Substitutions in an antibody Fv against High mobility group protein dsp1

The starting design is an antibody Fv modelled against a largely helical surface of High mobility group protein dsp1 from Anaeramoeba ignava. All structures and binding changes here come from computation, with nothing measured in the lab.

Target sequence: MSSSSNQKNLQKPKRPLSAFLIFCRENRETIKQQNPNMKMSELTKQLAEIWKSLTDEEKQIYQDQAQQLKNEYEIALRDYENQNN

Starting design: VH: DVQLQESGPSLVKPSQTLSLTCSVTGDSVSNGRWSWIRKFPGNRLEYMGYVFLSGIIIYNPSLKSRISITRDTSKNQYYLDLNSVTTEDTATYYCANSNDEYWGQGTLVTVSA VL: DIVLTQSPATLSVTPGNSVSLSCRASQSVDRGLHWYQQKSHESPRLLIKYASKRESGIPSRFRGRGRGTRFRLSINSVETEDFGMYFCQQSHRLPFTFGGGTKLEIK

The two are predicted to dock like this:
Amino acid sequence: MSSSSNQKNLQKPKRPLSAFLIFCRENRETIKQQNPNMKMSELTKQLAEIWKSLTDEEKQIYQDQAQQLKNEYEIALRDYENQNN
Amino acid sequence: DVQLQESGPSLVKPSQTLSLTCSVTGDSVSNGRWSWIRKFPGNRLEYMGYVFLSGIIIYNPSLKSRISITRDTSKNQYYLDLNSVTTEDTATYYCANSNDEYWGQGTLVTVSA
Amino acid sequence: DIVLTQSPATLSVTPGNSVSLSCRASQSVDRGLHWYQQKSHESPRLLIKYASKRESGIPSRFRGRGRGTRFRLSINSVETEDFGMYFCQQSHRLPFTFGGGTKLEIK
């Protein structure tokens, strides 16, 4: 059985997470644990303020991950767009 | 160059509040992240909490509501209060700044009756 | 919390020989892994940040490697001033955590 079954059924890839959203994914639960009753809007504000206070080096980890996801997305999008050729 | 110095009592009785001061020179406590870290007997290190530029403070969940970190920009100091201490809080306490490149010399606090 | 496991706990070495210290993370920290040295009666000193970036003034015999969950600190030709404790620390997910340390001691 070859991999041919995947070529005809490729799904449109979802847009990759940004560096900030990756940071939020990694840290949201820890901040929520400190303030369990916090509304989602306030939690997002706190994550954004922490993000703004990070150094360029601290942000770079997330920016590198975001670039990797973007690269994967671009390949997947090209394959999706070419599947009917 | 940034320099940090811890000050406070070396002996605290159980159930009391441990209060420490970090005095900072060479940078403002309103710039970047500042933290408290402790080293237990046996060489285990633990982050206690962080003060961010925005004034947001993130505490280690293991310390829950016992910990309070505050700062005074006019004195260029930040502070640690740890409530309801036990002998398990005996440790060397350090203050540190952004990416923990600069550490104070540390102050040993013993919790004993 | 992300657990960092350092091995070995103690490493005995004759000066001039080379050593390698390990740090394993319970989940990926990407390159957000840093190495500290702490000698007796001193504050921790940052050696390597972001897995492989030596801090200013750190001798080239110290080298960091790794990404994800497995990291190593190598010390080529250990000198007598290198003996002490070594800790890894992650800054990828709050709360930041330290490994349990490796003691480097003279054989």
């Amino acid at each position: 059985m070859s991999s041919s079954s995947n070529q005809k059924n490729l799904q449109k890839p979802k847009r990759p997470l940004s560096a900030f959203l990756i940071f939020c994914r990694e840290n949201r639960e820890t901040i929520k644990q400190q303030n369990p009753n916090m509304k989602m809007s306030e939690l997002t504000k706190q994550l954004a303020e922490i993000w703004k206070s990070l150094t360029d080096e601290e942000k770079q980890i997330y920016q590198d991950q975001a670039q990797q996801l973007k690269n994967e997305y671009e390949i997947a999008l090209r394959d999706y767009e070419n599947q009917n050729n | 160059d940034v320099q940090l110095q811890e000050s406070g009592p070396s002996l605290v009785k159980p159930s009391q509040t441990l209060s420490l001061t970090c005095s900072v020179t060479g940078d403002s406590v309103s710039n970047g992240r500042w933290s408290w870290i402790r080293k237990f007997p046996g060489n285990r290190l633990e982050y206690m909490g962080y003060v961010f530029l925005s004034g947001i403070i993130i505490y280690n969940p293991s310390l829950k509501s016992r910990i309070s970190i505050t700062r005074d920009t006019s004195k260029n100091q930040y502070y640690l209060d740890l409530n309801s201490v036990t002998t398990e809080d005996t440790a060397t306490y350090y203050c540190a700044n952004s990416n923990d490149e600069y550490w104070g010399q540390g102050t040993l606090v013993t919790v004993s009756a | 919390d992300i657990v960092l496991t350092q091995s070995p706990a103690t490493l005995s070495v004759t000066p001039g020989n080379s050593v390698s210290l390990s740090c394993r993370a319970s989940q990926s920290v990407d390159r957000g892994l840093h190495w500290y040295q702490q000698k007796s009666h001193e504050s921790p000193r940052l050696l390597i940040k972001y897995a492989s970036k030596r801090e200013s003034g750190i001798p080239s015999r110290f080298r960091g490697r790794g990404r994800g969950t497995r990291f190593r600190l190598s010390i080529n030709s250990v000198e007598t001033e290198d003996f002490g404790m070594y800790f890894c620390q992650q800054s990828h997910r709050l709360p930041f955590t330290f490994g349990g340390g490796t003691k480097l001691e003279i054989k």

Numbering runs sequentially along each chain. Binder residues are marked HC (heavy chain) or LC (light chain), and unmarked residues are the target's. CDR-H2 lies over I31, Q34 and the helix from Q46 to S53, while HC R33 pairs with E58. The light chain spans two stretches, E26 to T30 and E57 to Q65. Each variant is made from the best design so far, initially this one, and compared with it.

The HC F52P variant, set against the starting design, is predicted to be a far weaker binder. The CDR-H2 phenylalanine rests against I50 and S53, and with proline the complex cannot be placed reliably. Proline probably offers too little surface to cover I50, and may also distort the loop.

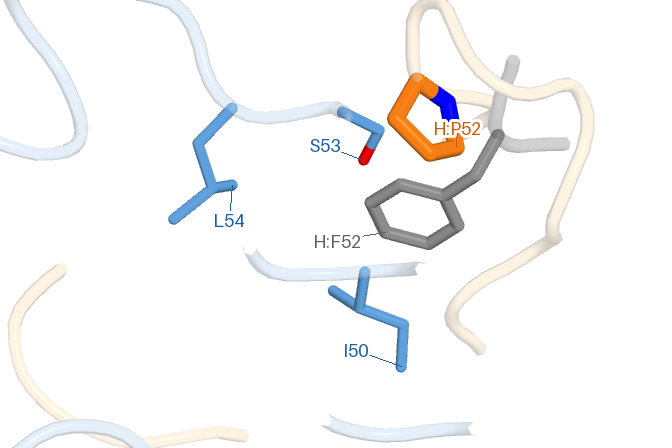
HC F52P near target I50, S53 and L54, with the old side chain gray, the new one orange and target residues blue. The close-ups each come from a single predicted structure, whose polar contacts are dashed; the text counts only contacts that most of the models share.

All told, the LC S91I variant is expected to bind more weakly. The serine, in CDR-L3, only grazes Y62, yet isoleucine leaves the binding mode uncertain. So faint a contact explains little, though a branched side chain may crowd the loop.

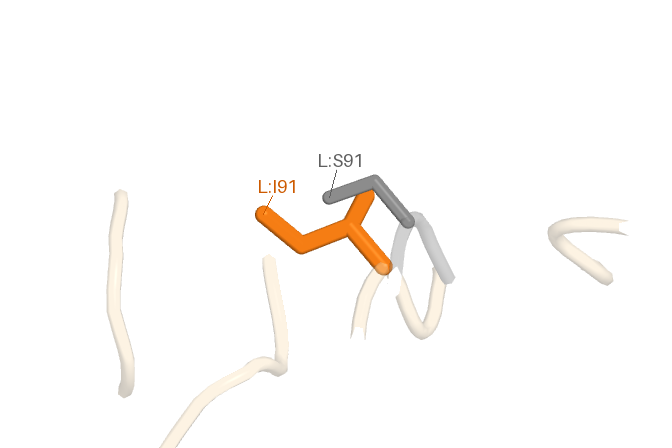
LC S91I, with no target residue close enough to be drawn.

Think of LC Y50N as a large downgrade to predicted binding. The CDR-L2 tyrosine lies against E57 and I61, and the variant has no dependable placement. Short, polar asparagine is probably a poor substitute for a broad ring beside the hydrophobic I61.

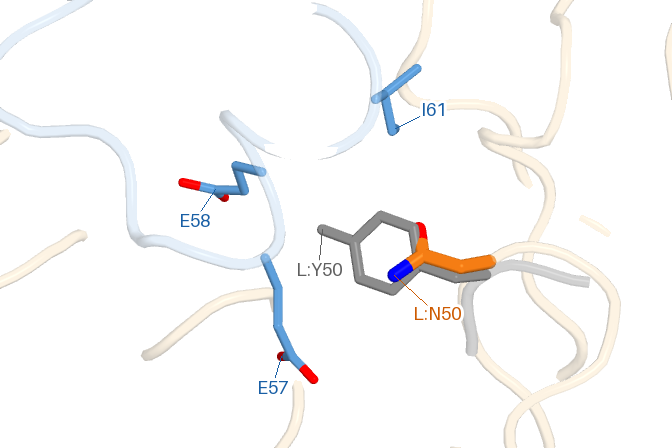
LC Y50N laid onto the earlier design's pose, near target E57, E58 and I61.

The HC Y59H variant comes out as a much weaker binder in the prediction. This CDR-H2 tyrosine makes a backbone hydrogen bond with Q34, which histidine could in principle keep, yet the complex becomes uncertain. The contact alone does not explain the loss.

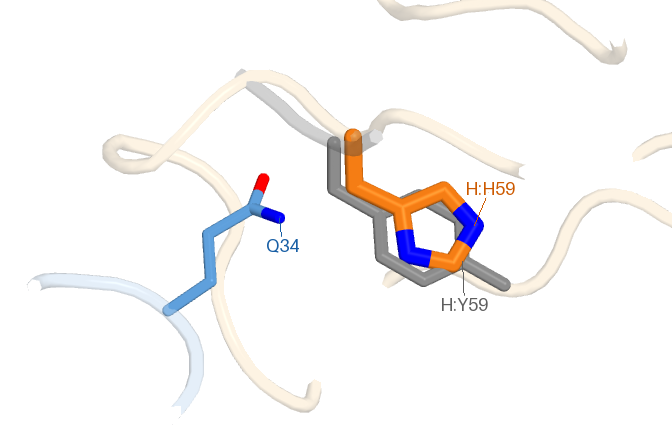
HC Y59H laid onto the earlier design's pose, beside target Q34.

Taken together, HC I57G/LC K49E is predicted to bind far more weakly, with no trustworthy arrangement of the complex. HC I57, in CDR-H2, merely brushes Q34, while the framework residue LC K49 forms a salt bridge with E57. Reversing that charge should cause repulsion, but glycine could also loosen CDR-H2, so the blame cannot be assigned.

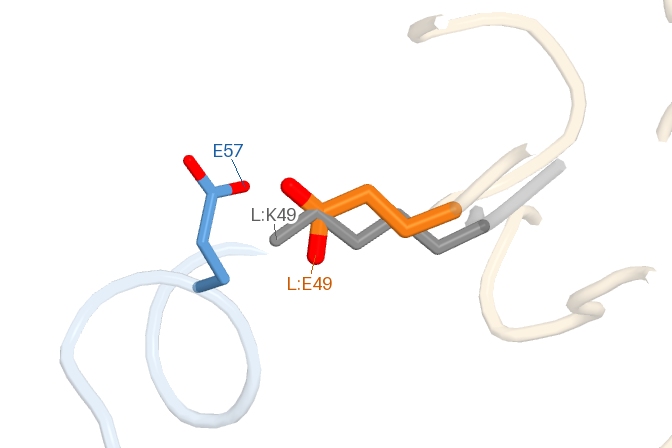
LC K49E beside target E57.

HC S54P amounts to a steep downgrade in modelled binding. The serine sits against E49, and the proline variant cannot be positioned with confidence. Proline restricts the backbone and removes its amide hydrogen, which may upset the turn of CDR-H2.

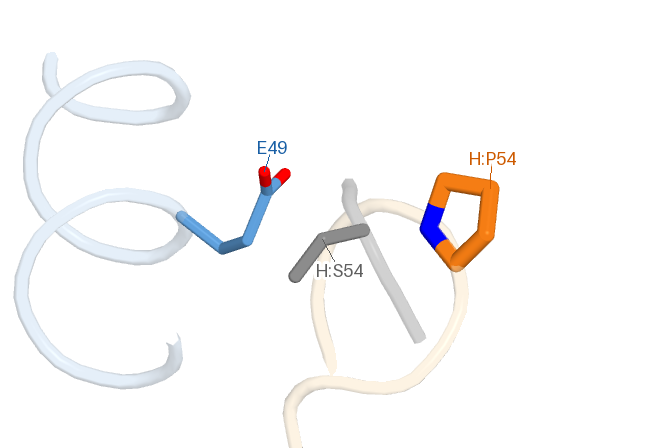
HC S54P laid onto the earlier design's pose, beside target E49.

Next to the starting design, HC I58Q is a far weaker predicted binder. This CDR-H2 isoleucine nestles against I31 and I50, and glutamine leaves the fit unresolved. A polar amide is likely unwelcome between two hydrophobic side chains.

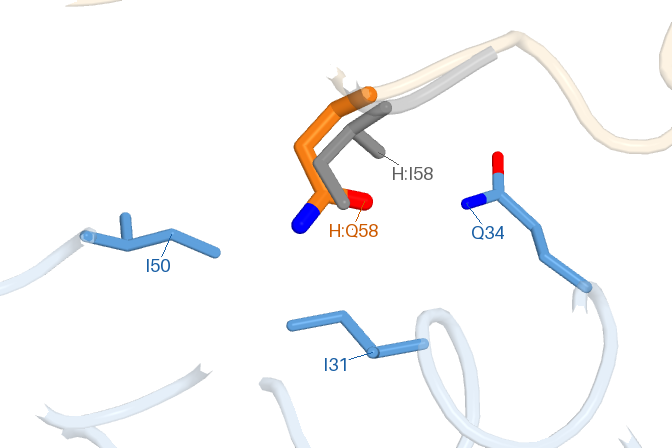
HC I58Q laid onto the earlier design's pose, near target I31, Q34 and I50.

Overall, the LC R93N variant is computed to bind much more weakly. The CDR-L3 arginine lies along E26, pairs with its charge and hydrogen-bonds to its backbone. Asparagine has neither the reach nor the charge, which may be why no credible complex emerges.

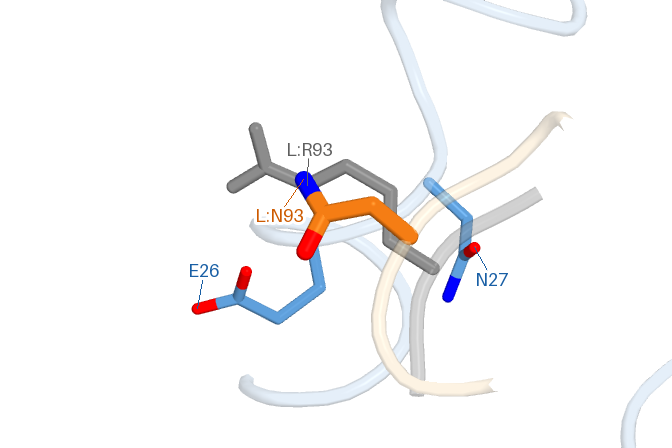
LC R93N laid onto the earlier design's pose, near target E26 and N27.

Count HC F52Y/LC Y50Q as a major downgrade to expected binding. One substitution adds a hydroxyl to the ring by I50 and S53, and the other removes the ring by E57 and I61. The resulting placement is unreliable. The earlier LC Y50N result makes the glutamine a suspect, but neither substitution is tested alone.

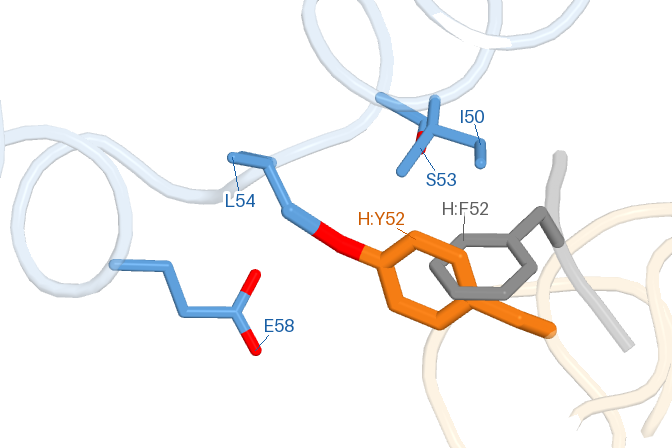
HC F52Y near target I50, S53, L54 and E58.

The LC D30L variant, compared with the starting design, is predicted to be a stronger binder. In CDR-L1, aspartate touches Q65, whereas leucine reaches both Q65 and I61. Elsewhere, HC I58 gains contact with Q34. Trading a negative charge for nonpolar surface plausibly suits a helix bearing both I61 and the acidic D64. This becomes the best design so far.

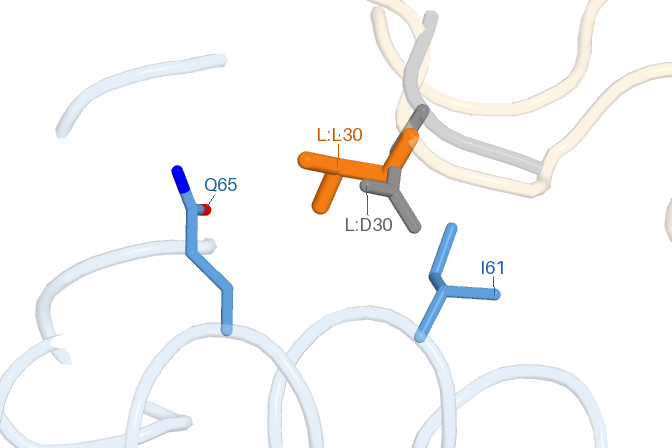
LC D30L beside target I61 and Q65.

On balance, the HC F52M variant is expected to bind more weakly. Phenylalanine presses against I50 in the best design so far, while methionine only skims I50, S53 and L54. HC I57 gains a backbone hydrogen bond with Q34, but HC I58 loses contact with that residue. A flat ring seems to fill this spot better than a flexible chain.

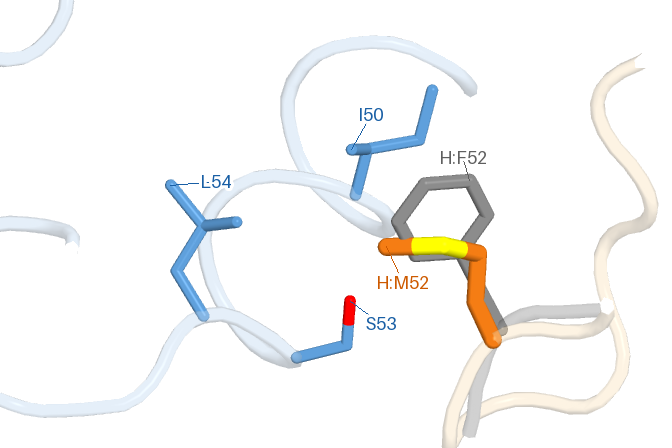
HC F52M near target I50, S53 and L54.

Think of LC L94H as a severe downgrade to predicted binding. This CDR-L3 leucine fits against N27 and T30, with backbone hydrogen bonds to both. Histidine gives no settled complex, perhaps because its rigid, polar ring cannot sit as the leucine does.

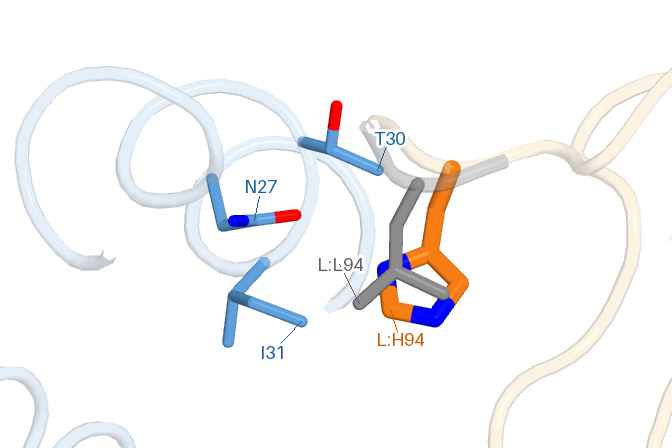
LC L94H near target N27, T30 and I31.

Against the best design so far, LC S91M is a weaker binder in the model. Serine lightly touches I61 and Y62, and methionine manages only a glancing contact with Y62. As with isoleucine, the extra bulk brings no benefit, suggesting that this position has little room.

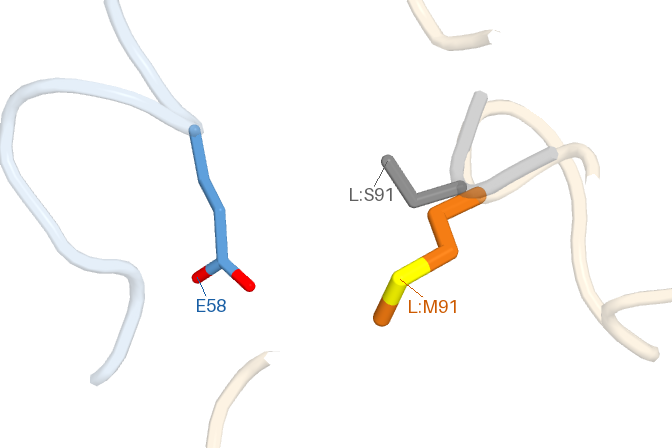
LC S91M near target E58.

All told, the LC Y50E variant is predicted to bind more weakly. Glutamate still contacts E57 and I61, as tyrosine did. HC L53 gains a backbone hydrogen bond with S53 and HC S54 meets E49, but contacts lapse between HC P61 and Q33, LC R93 and E26, and LC L94 and N27. Losing the ring probably hurts, as with asparagine, and here an acid also faces E57.

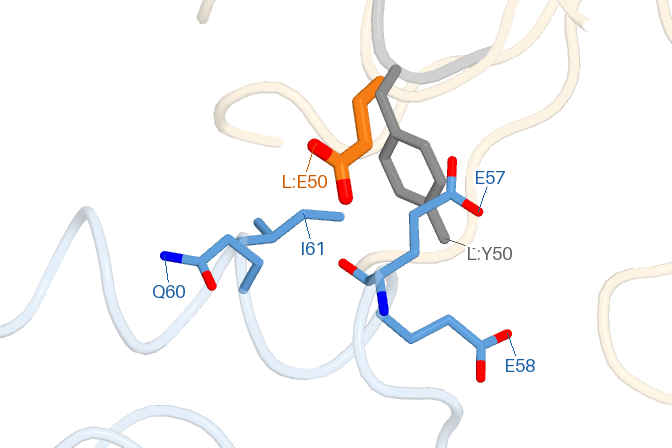
LC Y50E near target E57, E58, Q60 and I61.

HC I58H is a large downgrade to computed binding. The isoleucine now contacts I31, Q34 and I50, and histidine leaves the docking in doubt. Together with the glutamine result, this suggests that the site needs a nonpolar side chain.

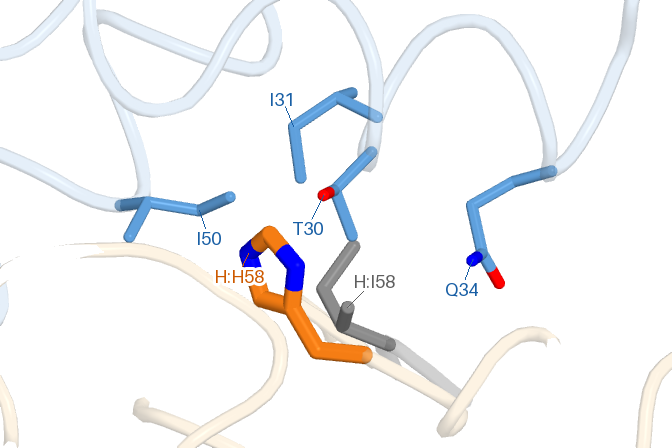
HC I58H laid onto the earlier design's pose, near target T30, I31, Q34 and I50.

The LC R31K variant, set against the best design so far, is a stronger predicted binder. The CDR-L1 arginine forms a salt bridge with D64, whereas lysine gives this up and just brushes I61. Meanwhile LC H92 gains a hydrogen bond to E26. The local contacts do not explain the improvement, though a small shift of the light chain might. The substitution is carried forward alongside LC L30.

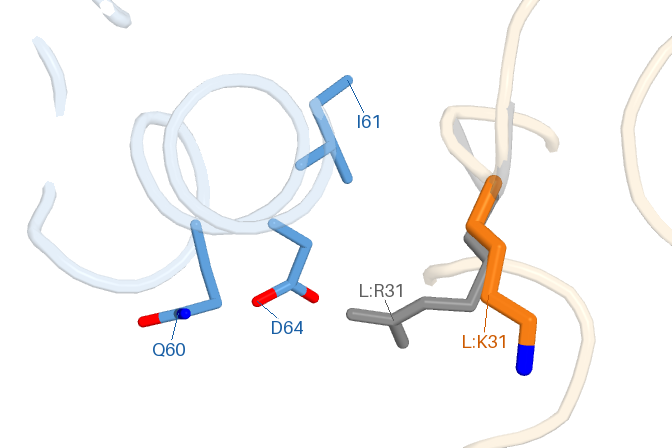
LC R31K near target Q60, I61 and D64.

Altogether, the LC L30S/H92F variant is modelled to bind far more strongly. Leucine contacts only Q65 at this stage, whereas serine sits against I61 and hydrogen-bonds to its backbone. In CDR-L3, phenylalanine keeps histidine's contacts with E26 and Y62, including the backbone hydrogen bond with Y62, and adds I61. Histidine's hydrogen bond to E26 disappears and LC Q27 forms one instead, while LC R93 loses its bond to the E26 backbone. Closer engagement of I61 may underlie the gain, though neither substitution can be credited alone. Both enter the best design so far.

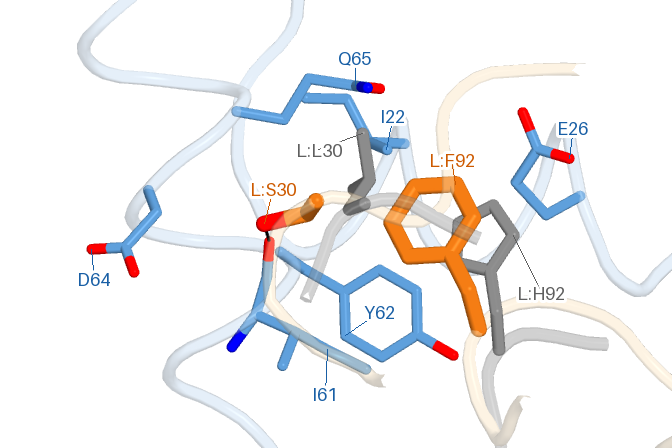
LC L30S/H92F near target I22, E26, I61, Y62, D64 and Q65.

Think of LC S91N/F92H as a sharp downgrade to expected binding. Asparagine, like serine, makes only faint contacts, now including E58. Histidine keeps E26 and Y62 but loses I61. The hydrogen bonds from LC S30 to I61 and LC Q27 to E26 also vanish, as does the contact of HC I58 with Q34. This fits a benefit from phenylalanine, but enlarging LC S91 has been costly before, so either substitution could be responsible.

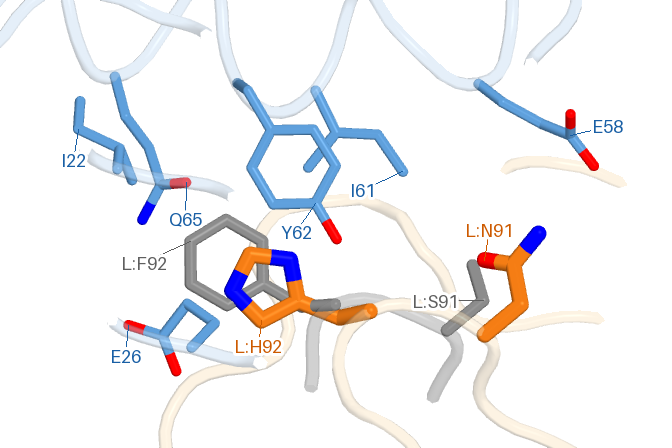
LC S91N/F92H near target I22, E26, E58, I61, Y62 and Q65.

The best design overall carries LC D30S/R31K/H92F with an unchanged heavy chain. It is predicted to bind far more strongly than the starting design, and its interface is modelled with confidence.

Final design: VH: DVQLQESGPSLVKPSQTLSLTCSVTGDSVSNGRWSWIRKFPGNRLEYMGYVFLSGIIIYNPSLKSRISITRDTSKNQYYLDLNSVTTEDTATYYCANSNDEYWGQGTLVTVSA VL: DIVLTQSPATLSVTPGNSVSLSCRASQSVSKGLHWYQQKSHESPRLLIKYASKRESGIPSRFRGRGRGTRFRLSINSVETEDFGMYFCQQSFRLPFTFGGGTKLEIK

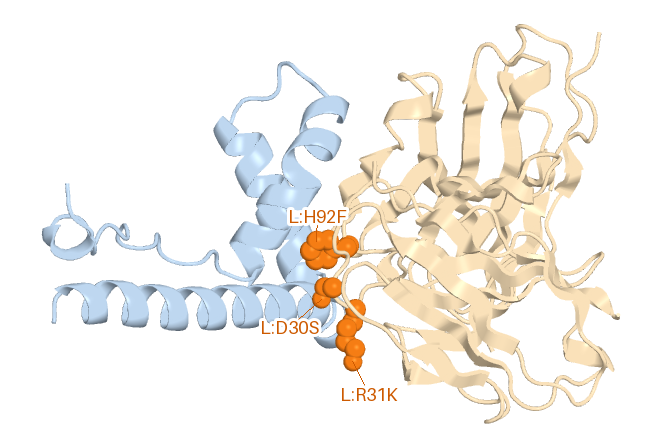
The whole final complex, with the target pale blue, the binder pale orange and side chains that differ from the start as orange spheres.

For this target, the predictions favor nonpolar cover over two patches. Around I31 and I50, that means phenylalanine at HC 52 and isoleucine at HC 58, with HC I56 alongside. Around I61 and Y62, it means tyrosine at LC 50 and phenylalanine at LC 92, the latter paired with a small hydrogen-bonding serine at LC 30. Leucine at LC 94 and tyrosine at HC 59 hold the stretch from N27 to Q34.

The target's glutamates are met by positive charges: LC R93 at E26, LC K49 and LC K53 at E57, and HC R33 at E58. The salt bridge to D64 appears dispensable, since lysine is preferred at LC 31. The predictions argue against proline at HC 52 or HC 54, polar replacements at HC 58, LC 50 or LC 94, side chains larger than serine at LC 91, and acidic residues facing the helix that carries E57 and D64.